Scientist: The target is a DUF4157 domain-containing protein from Cyanobacteriota: MPLVRSLRQAGYTVLFAKPPVQGAYGATNARKKMVWLAPITVELGIARQALIHEAVHAAQGCPKGKLTTIGWSYGLLPVVEREMKGVLYRNYPHAKHDVEREAFMMQGHPKAFELIAAALKQRCR

The starting design is an 84-residue helical minibinder: MRRLDEDFEERAAEFLAAAEEISDPEELEQLAPYFITIILLANRFSEEEALELKRIARRFIEDPSAREEARREFRAFVERLRRQ

Co-folded model of the target and the binder:
């Protein structure tokens, strides 16, 4: 997986194991530079999307471990936008909406790998 | 009663209706993994439940002639979750 190599080159330990958060499919600890990807995501067919989501957080957390948005934009289908807004509203505190929205948006971005890999290289130095 | 988002069934039905309106199969194929990811993250399904939902969604996407049956399977899935 090319994005895994980019994460490791940025100093992240990538674990293919259940995240420390119950029920989560992935997790990022930017301060400790750790990323988890739950093995079941492969069988679910969402491993790529889950990895993209966590890799965005990995890049957002460079260099100091505090997540800040990178500033990407991409037009998603209206039904996807509506679902994403609902997920954010129900499951995330308002202060985290921007960083989470960016991570969800990148899951559907056709150049997600290239953009995330570049951001990791630029920011995690 | 198990905690589901109050509007989960309604919002999933809206998604399926919107997906049915999409005539471009390439656009439709881009939706399923993304929508599955959002739903799975939002509702914290067990692994077994997540695999069942994925199967139903893929059937809806991959076989237009089975969409009515896939909708019935989805409703039955929701009914089981509400009874837990």

How does it sit on the target?

Colleague: It has no reliable placement to begin with. All the structures and outcomes here come from computation, and none is measured.

Scientist: What does Tyr34→Thr + Ile39→Val do in the binder's second helix?

Colleague: Predicted affinity rises, making this the running best. The binder now takes a defined position, with Thr34 against target Gln107 and Val39 against target Glu83. Smaller side chains may help the helix settle, but neither mutation is tested alone.

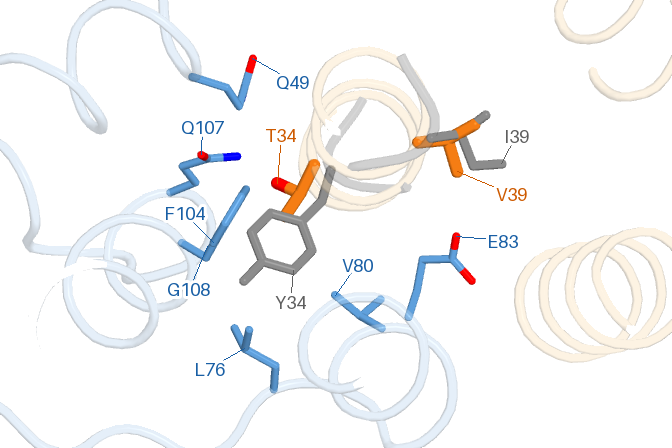
Tyr34→Thr + Ile39→Val, with old side chains gray, new ones orange and target residues, including Glu83 and Gln107, blue. Throughout, dashed lines are the polar contacts of just the one model drawn; some don't hold up in repeat predictions, and the text doesn't count them.

Scientist: And adding Phe15→Glu + Thr37→Leu, in the first and second helices?

Colleague: That mutant is predicted to bind worse and is dropped. Phe15 lies against target Val79 and Val80, and Thr37 against target Ile46 and Gln49; after the change, the binder's placement becomes uncertain. Charge beside the valines or extra bulk at position 37 could be responsible.

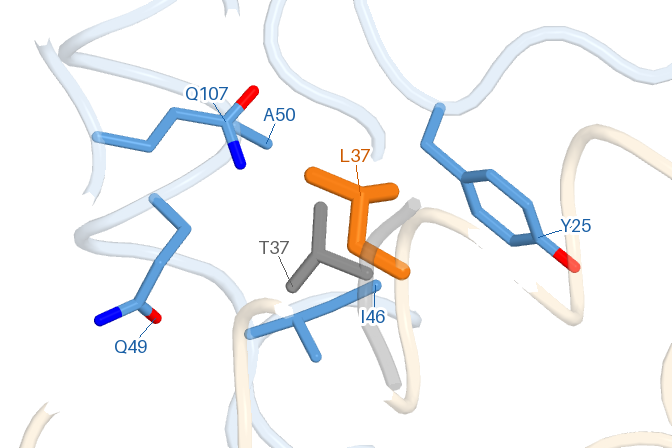
Thr37→Leu near target Ile46, Gln49 and Gln107.

Scientist: What about Leu41→Ala, in the second helix?

Colleague: It is expected to enhance affinity and is carried forward. Leucine touches target Tyr25 and Phe104. Alanine keeps the Phe104 contact and adds a backbone hydrogen bond with target Asn91, although binder Leu40 leaves target Ile46. The shorter side chain probably lets the helix seat more comfortably.

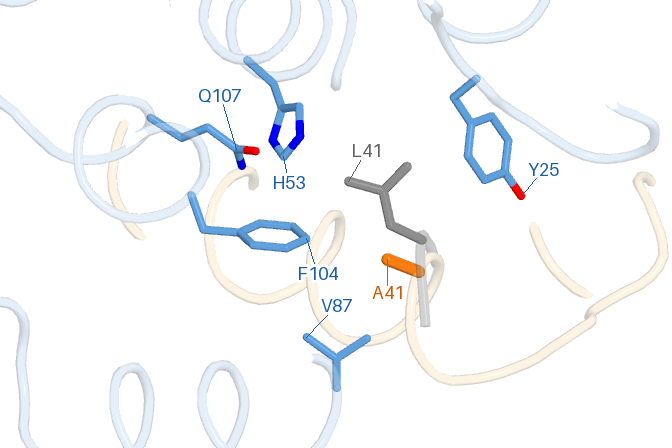
Leu41→Ala beside target Tyr25 and Phe104.

Scientist: How does Glu14→Phe + Pro33→Arg + Leu40→Lys fare, across the first two helices?

Colleague: Predicted affinity falls sharply, so the running best stands. Glu14 has a salt bridge to target Arg82 and touches Val79, while Pro33 meets target Gln49 and Leu40 meets target Tyr25. The mutant has no dependable docking. Losing the charge pair or putting charges at packing positions could each contribute.

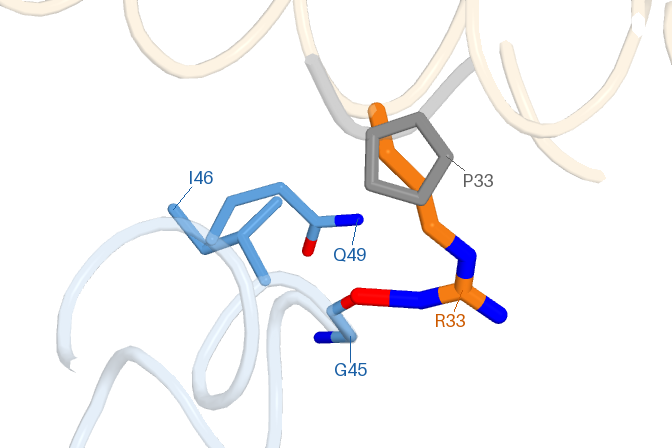
Pro33→Arg with target Gly45, Ile46 and Gln49.

Scientist: And Leu51→Val, in the third helix?

Colleague: It is predicted to be damaging and is left out. Both side chains rest on target Glu43 and Leu44, so the contacts offer no clear explanation. Valine's shorter reach or weaker preference for helices may matter.

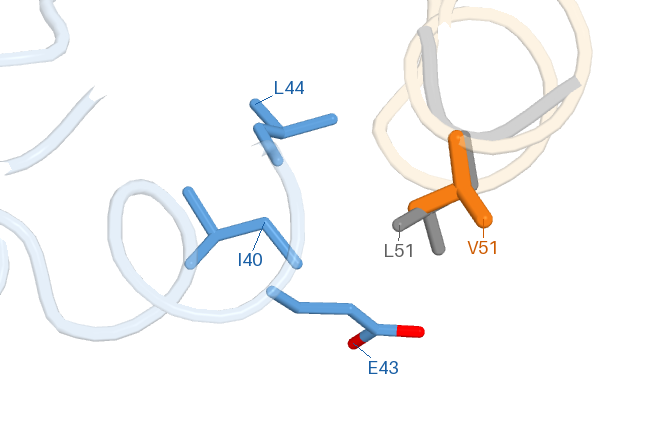
Leu51→Val facing target Ile40, Glu43 and Leu44.

Scientist: What happens with Thr37→Ser + Ala42→Gly + Ser65→Ala?

Colleague: The combination is predicted to be advantageous and becomes the running best. In the second helix, Thr37 only grazes the target, whereas Ser37 sits against its Ile46 and hydrogen bonds to its Gln107. Ala42's contact with target Val87 fades with glycine, and loop position 65 makes no lasting contact either way. Serine is a plausible contributor, though its effect isn't isolated.

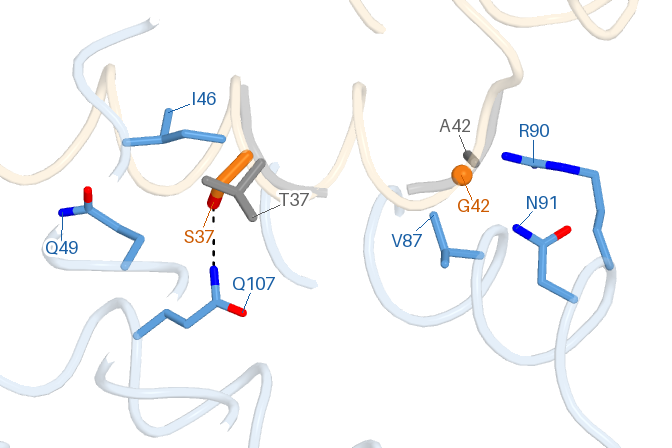
Thr37→Ser + Ala42→Gly among target Ile46, Val87, Asn91 and Gln107.

Scientist: What does Ala50→Met do in the third helix?

Colleague: It is expected to reduce affinity, so alanine stays. Methionine keeps alanine's contact with target Leu44 and reaches target Tyr25, which also gains a backbone hydrogen bond with binder Leu40. Those gains don't explain the result; perhaps the long side chain is awkward to accommodate.

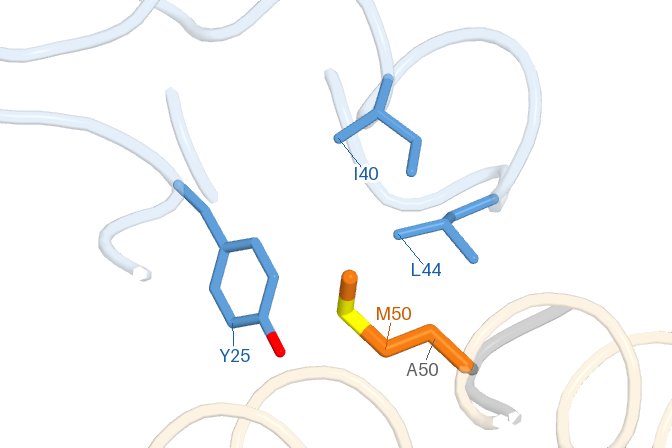
Ala50→Met near target Tyr25, Ile40 and Leu44.

Scientist: And Pro33→Leu + Ala50→Leu?

Colleague: Predicted affinity falls, and neither is kept. Leu33 only skims target Gln49, where proline rests. Leu50 still meets target Leu44, but binder Leu51 loses its contact there. Together with the methionine mutant, this suggests that position 50 suits a small residue, although the proline replacement may share the blame.

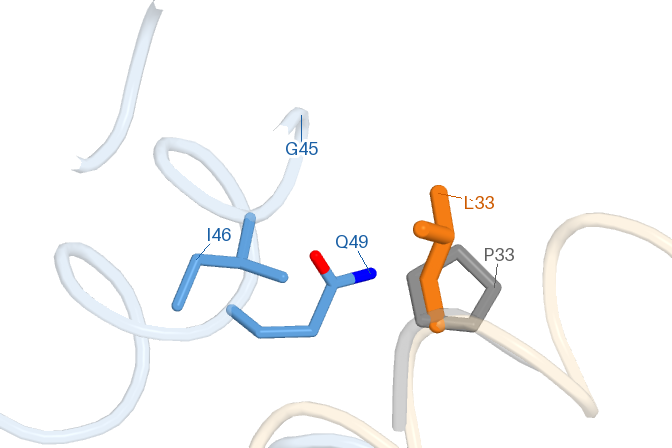
Pro33→Leu beside target Gly45, Ile46 and Gln49.

Scientist: How about Leu31→Asn + Ala41→Gly, both in the second helix?

Colleague: The pair is predicted to be tolerated, with no clear gain, so the running best is unchanged. Asn31 touches target Leu77 as leucine does. Gly41 gives up the contact with target Phe104 and the bond to Asn91. New contacts, from binder Phe15 to target Val80 and binder Ser37 to target Gln49, may compensate.

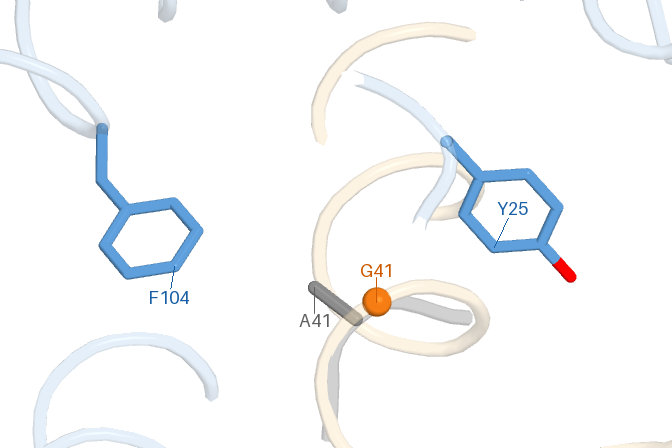
Ala41→Gly with target Tyr25 and Phe104.

Scientist: What about Thr34→Tyr, which restores the starting residue?

Colleague: This mutant is predicted to bind better and becomes the running best. Threonine touches target Gln107 and Gly108, bonding to the Gln107 backbone. Tyrosine touches both, reaches target Leu76 and Val80, and bonds to the Phe104 backbone instead. Its ring plausibly helps by covering more hydrophobic surface. Other contacts shift too: binder Asp7 pairs with target Arg82, while Ala41 loses its bond to target Asn91.

The earlier gain may therefore have come from Val39, or tyrosine may fit only after the intervening mutations.

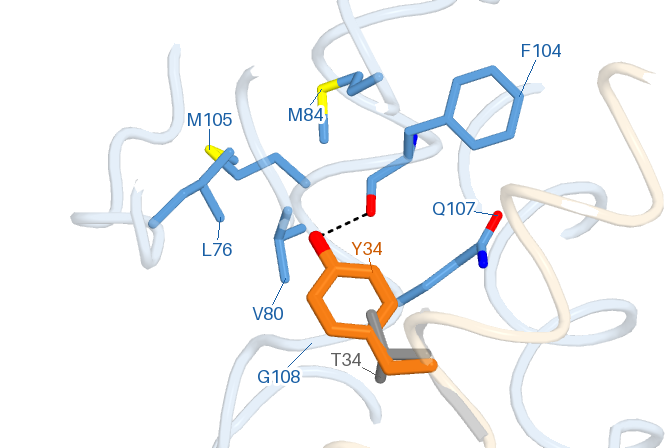
Thr34→Tyr among target Leu76, Val80, Phe104, Gln107 and Gly108.

Scientist: And Pro33→Asn + Ala41→Gly + Lys54→Arg?

Colleague: Together they are expected to reduce affinity and are set aside. Asn33 meets target Gln49 more fully than proline now does. In the third helix, Arg54 keeps lysine's contact with target Leu44 and bonds to that residue's backbone. Gly41 loses target Phe104, and binder Asp7 switches from target Arg82 to Arg90. The cause is unclear, especially as Gly41 also appears in a tolerated mutant.

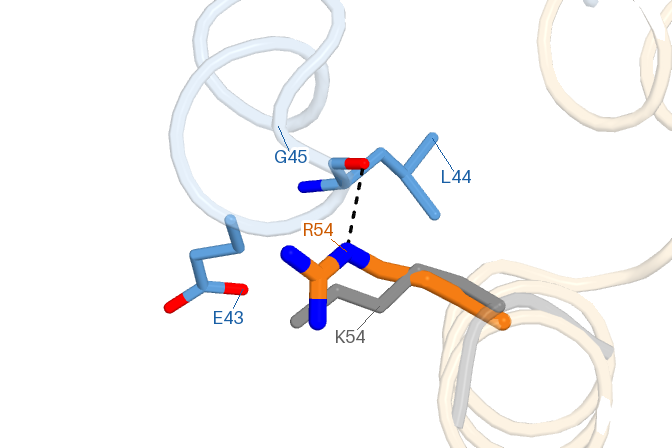
Lys54→Arg near target Glu43, Leu44 and Gly45.

Scientist: What does Ile36→Val do in the second helix?

Colleague: Predicted affinity falls, so isoleucine remains. Either residue merely brushes target Ile46, but with valine, binder Phe35 loses target Val79 and binder Leu40 loses target Leu44. Ile36 may act indirectly, holding its helix in position.

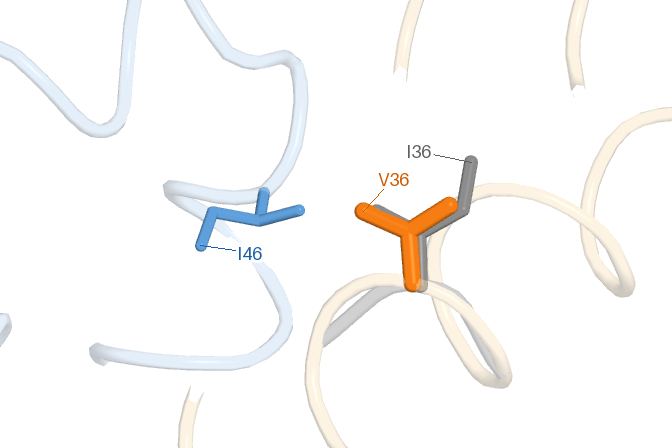
Ile36→Val beside target Ile46.

Scientist: And Asn43→His, in the loop after that helix?

Colleague: It is predicted to be advantageous and joins the running best. Asparagine lightly touches target Arg90, and histidine has similarly faint contact with Arg90 and Glu83. The backbone hydrogen bond between binder Ala41 and target Asn91 returns, so the benefit may lie in how the helix end sits.

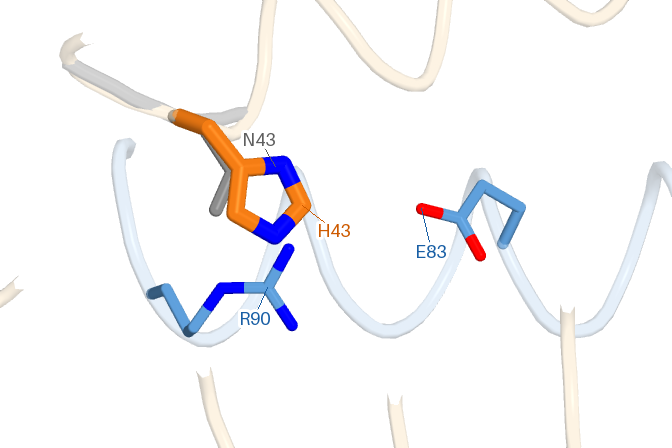
Asn43→His with target Glu83 and Arg90.

Scientist: How does Phe35→Tyr fare, in the second helix?

Colleague: Predicted affinity is about level, and phenylalanine stays. Its ring lies across target Val79, Val80 and Glu83. Tyrosine adds a hydrogen bond to Glu83 but loses Val79, which may be an even trade.

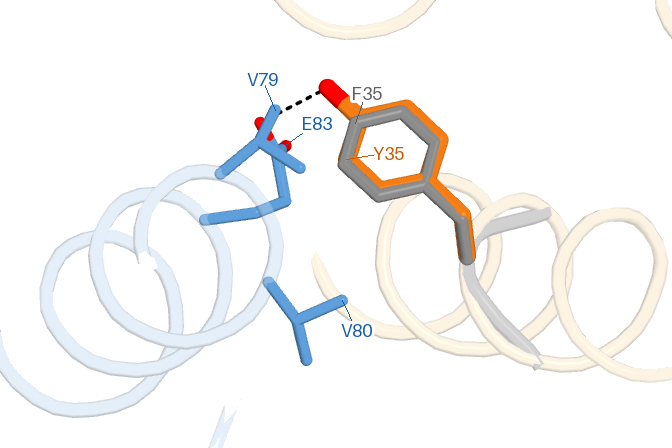
Phe35→Tyr against target Val79, Val80 and Glu83.

Scientist: What about Ile38→Leu, a turn further along?

Colleague: It is predicted to be tolerated but isn't adopted. Both residues contact target Glu83 and Met84, and leucine also reaches Phe104 without evident benefit. Either hydrophobic shape seems to fit.

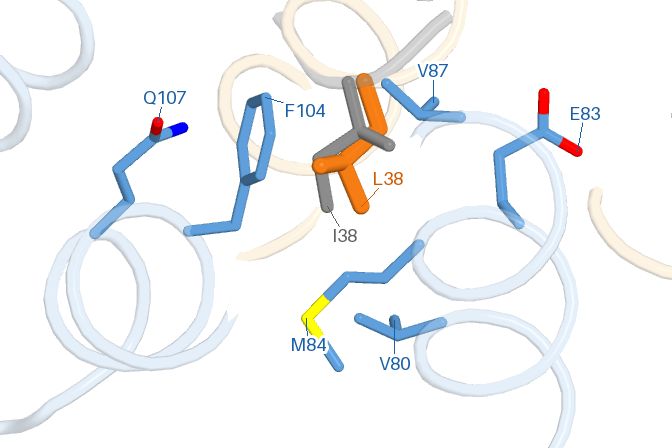
Ile38→Leu among target Glu83, Met84 and Phe104.

Scientist: And Glu10→Gly + Arg11→Glu, in the first helix?

Colleague: That mutant is predicted to bind far worse and is discarded. Glu10's salt bridge to target Arg82 disappears. Arg11, though close to target Arg82 and Arg90, pairs with target Glu83, so Glu11 puts acid beside acid. Binder Asp7 also loses its bridge to Arg82, and Ala41 its bond to target Asn91. Disrupted charge pairing is a likely cause, and glycine may also loosen the helix, but the mutations' effects can't be separated.

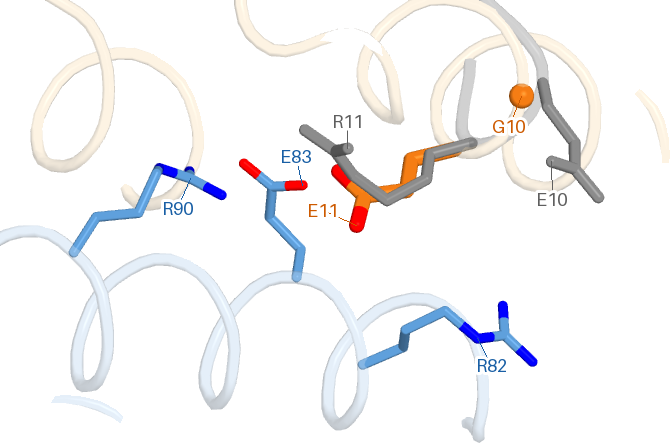
Glu10→Gly + Arg11→Glu near target Arg82, Glu83 and Arg90.

Scientist: What does Glu21→Arg do in the same helix?

Colleague: It is expected to leave affinity essentially unchanged and isn't kept. Neither residue has a persistent target contact, which probably explains why reversing this charge matters little.

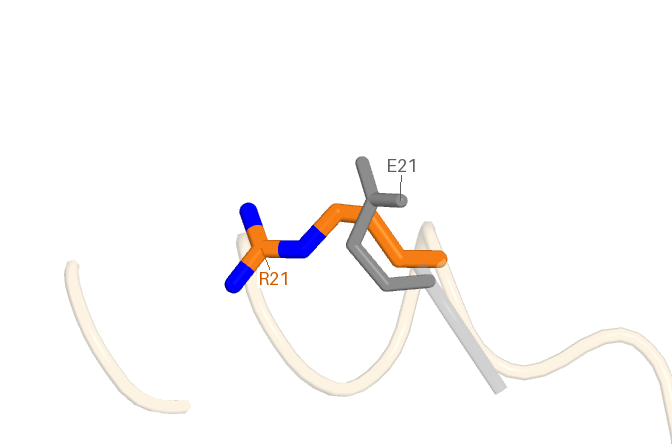
Glu21→Arg, with no target residue close enough to draw.

Scientist: Which design comes out best overall?

Colleague: The one carrying Thr37→Ser + Ile39→Val + Leu41→Ala + Ala42→Gly + Asn43→His + Ser65→Ala, with Tyr34 restored. It is predicted to bind far better than the start, and its interface is modelled with confidence.

Its sequence is: MRRLDEDFEERAAEFLAAAEEISDPEELEQLAPYFISIVLAGHRFSEEEALELKRIARRFIEDPAAREEARREFRAFVERLRRQ

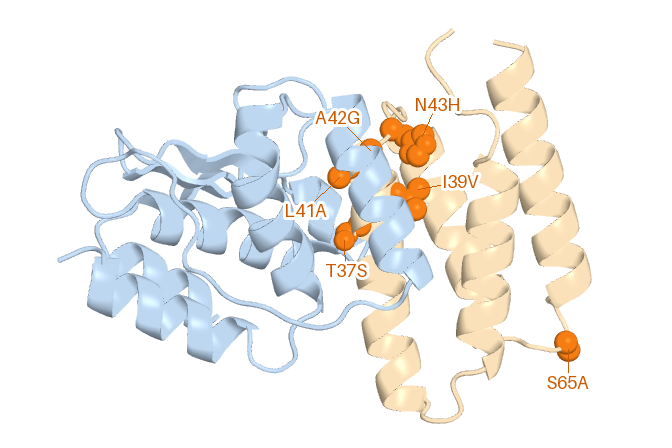
The whole final complex, with the target pale blue, the binder pale orange and side chains that differ from the start as orange spheres.

Scientist: So what does this target want from a binder?

Colleague: The predictions favor a second helix that combines hydrophobic coverage with small side chains. Tyrosine at binder position 34 covers target Val80 and bonds to the Phe104 backbone. An aromatic at 35 and aliphatic residues at 38 and 39 cover the target helix from Val79 to Met84, while Leu40 meets target Tyr25 and Leu44. Small residues suit 37 and 41, with serine bonding to target Gln107 and alanine resting on Phe104.

On the first helix and the loop before it, the predictions favor complementary charges: binder Asp7, Glu10 and Glu14 around target Arg82, Asp5 by target Arg90, and Arg11 by target Glu83. On the third helix, they favor a small Ala50 beside Leu51 and Lys54, all against target Leu44.

They argue against enlarging binder position 50, shortening Ile36 or Leu51 to valine, and combinations that break the salt bridges or put charge on hydrophobic contact positions. Extra contacts alone don't ensure a higher predicted affinity.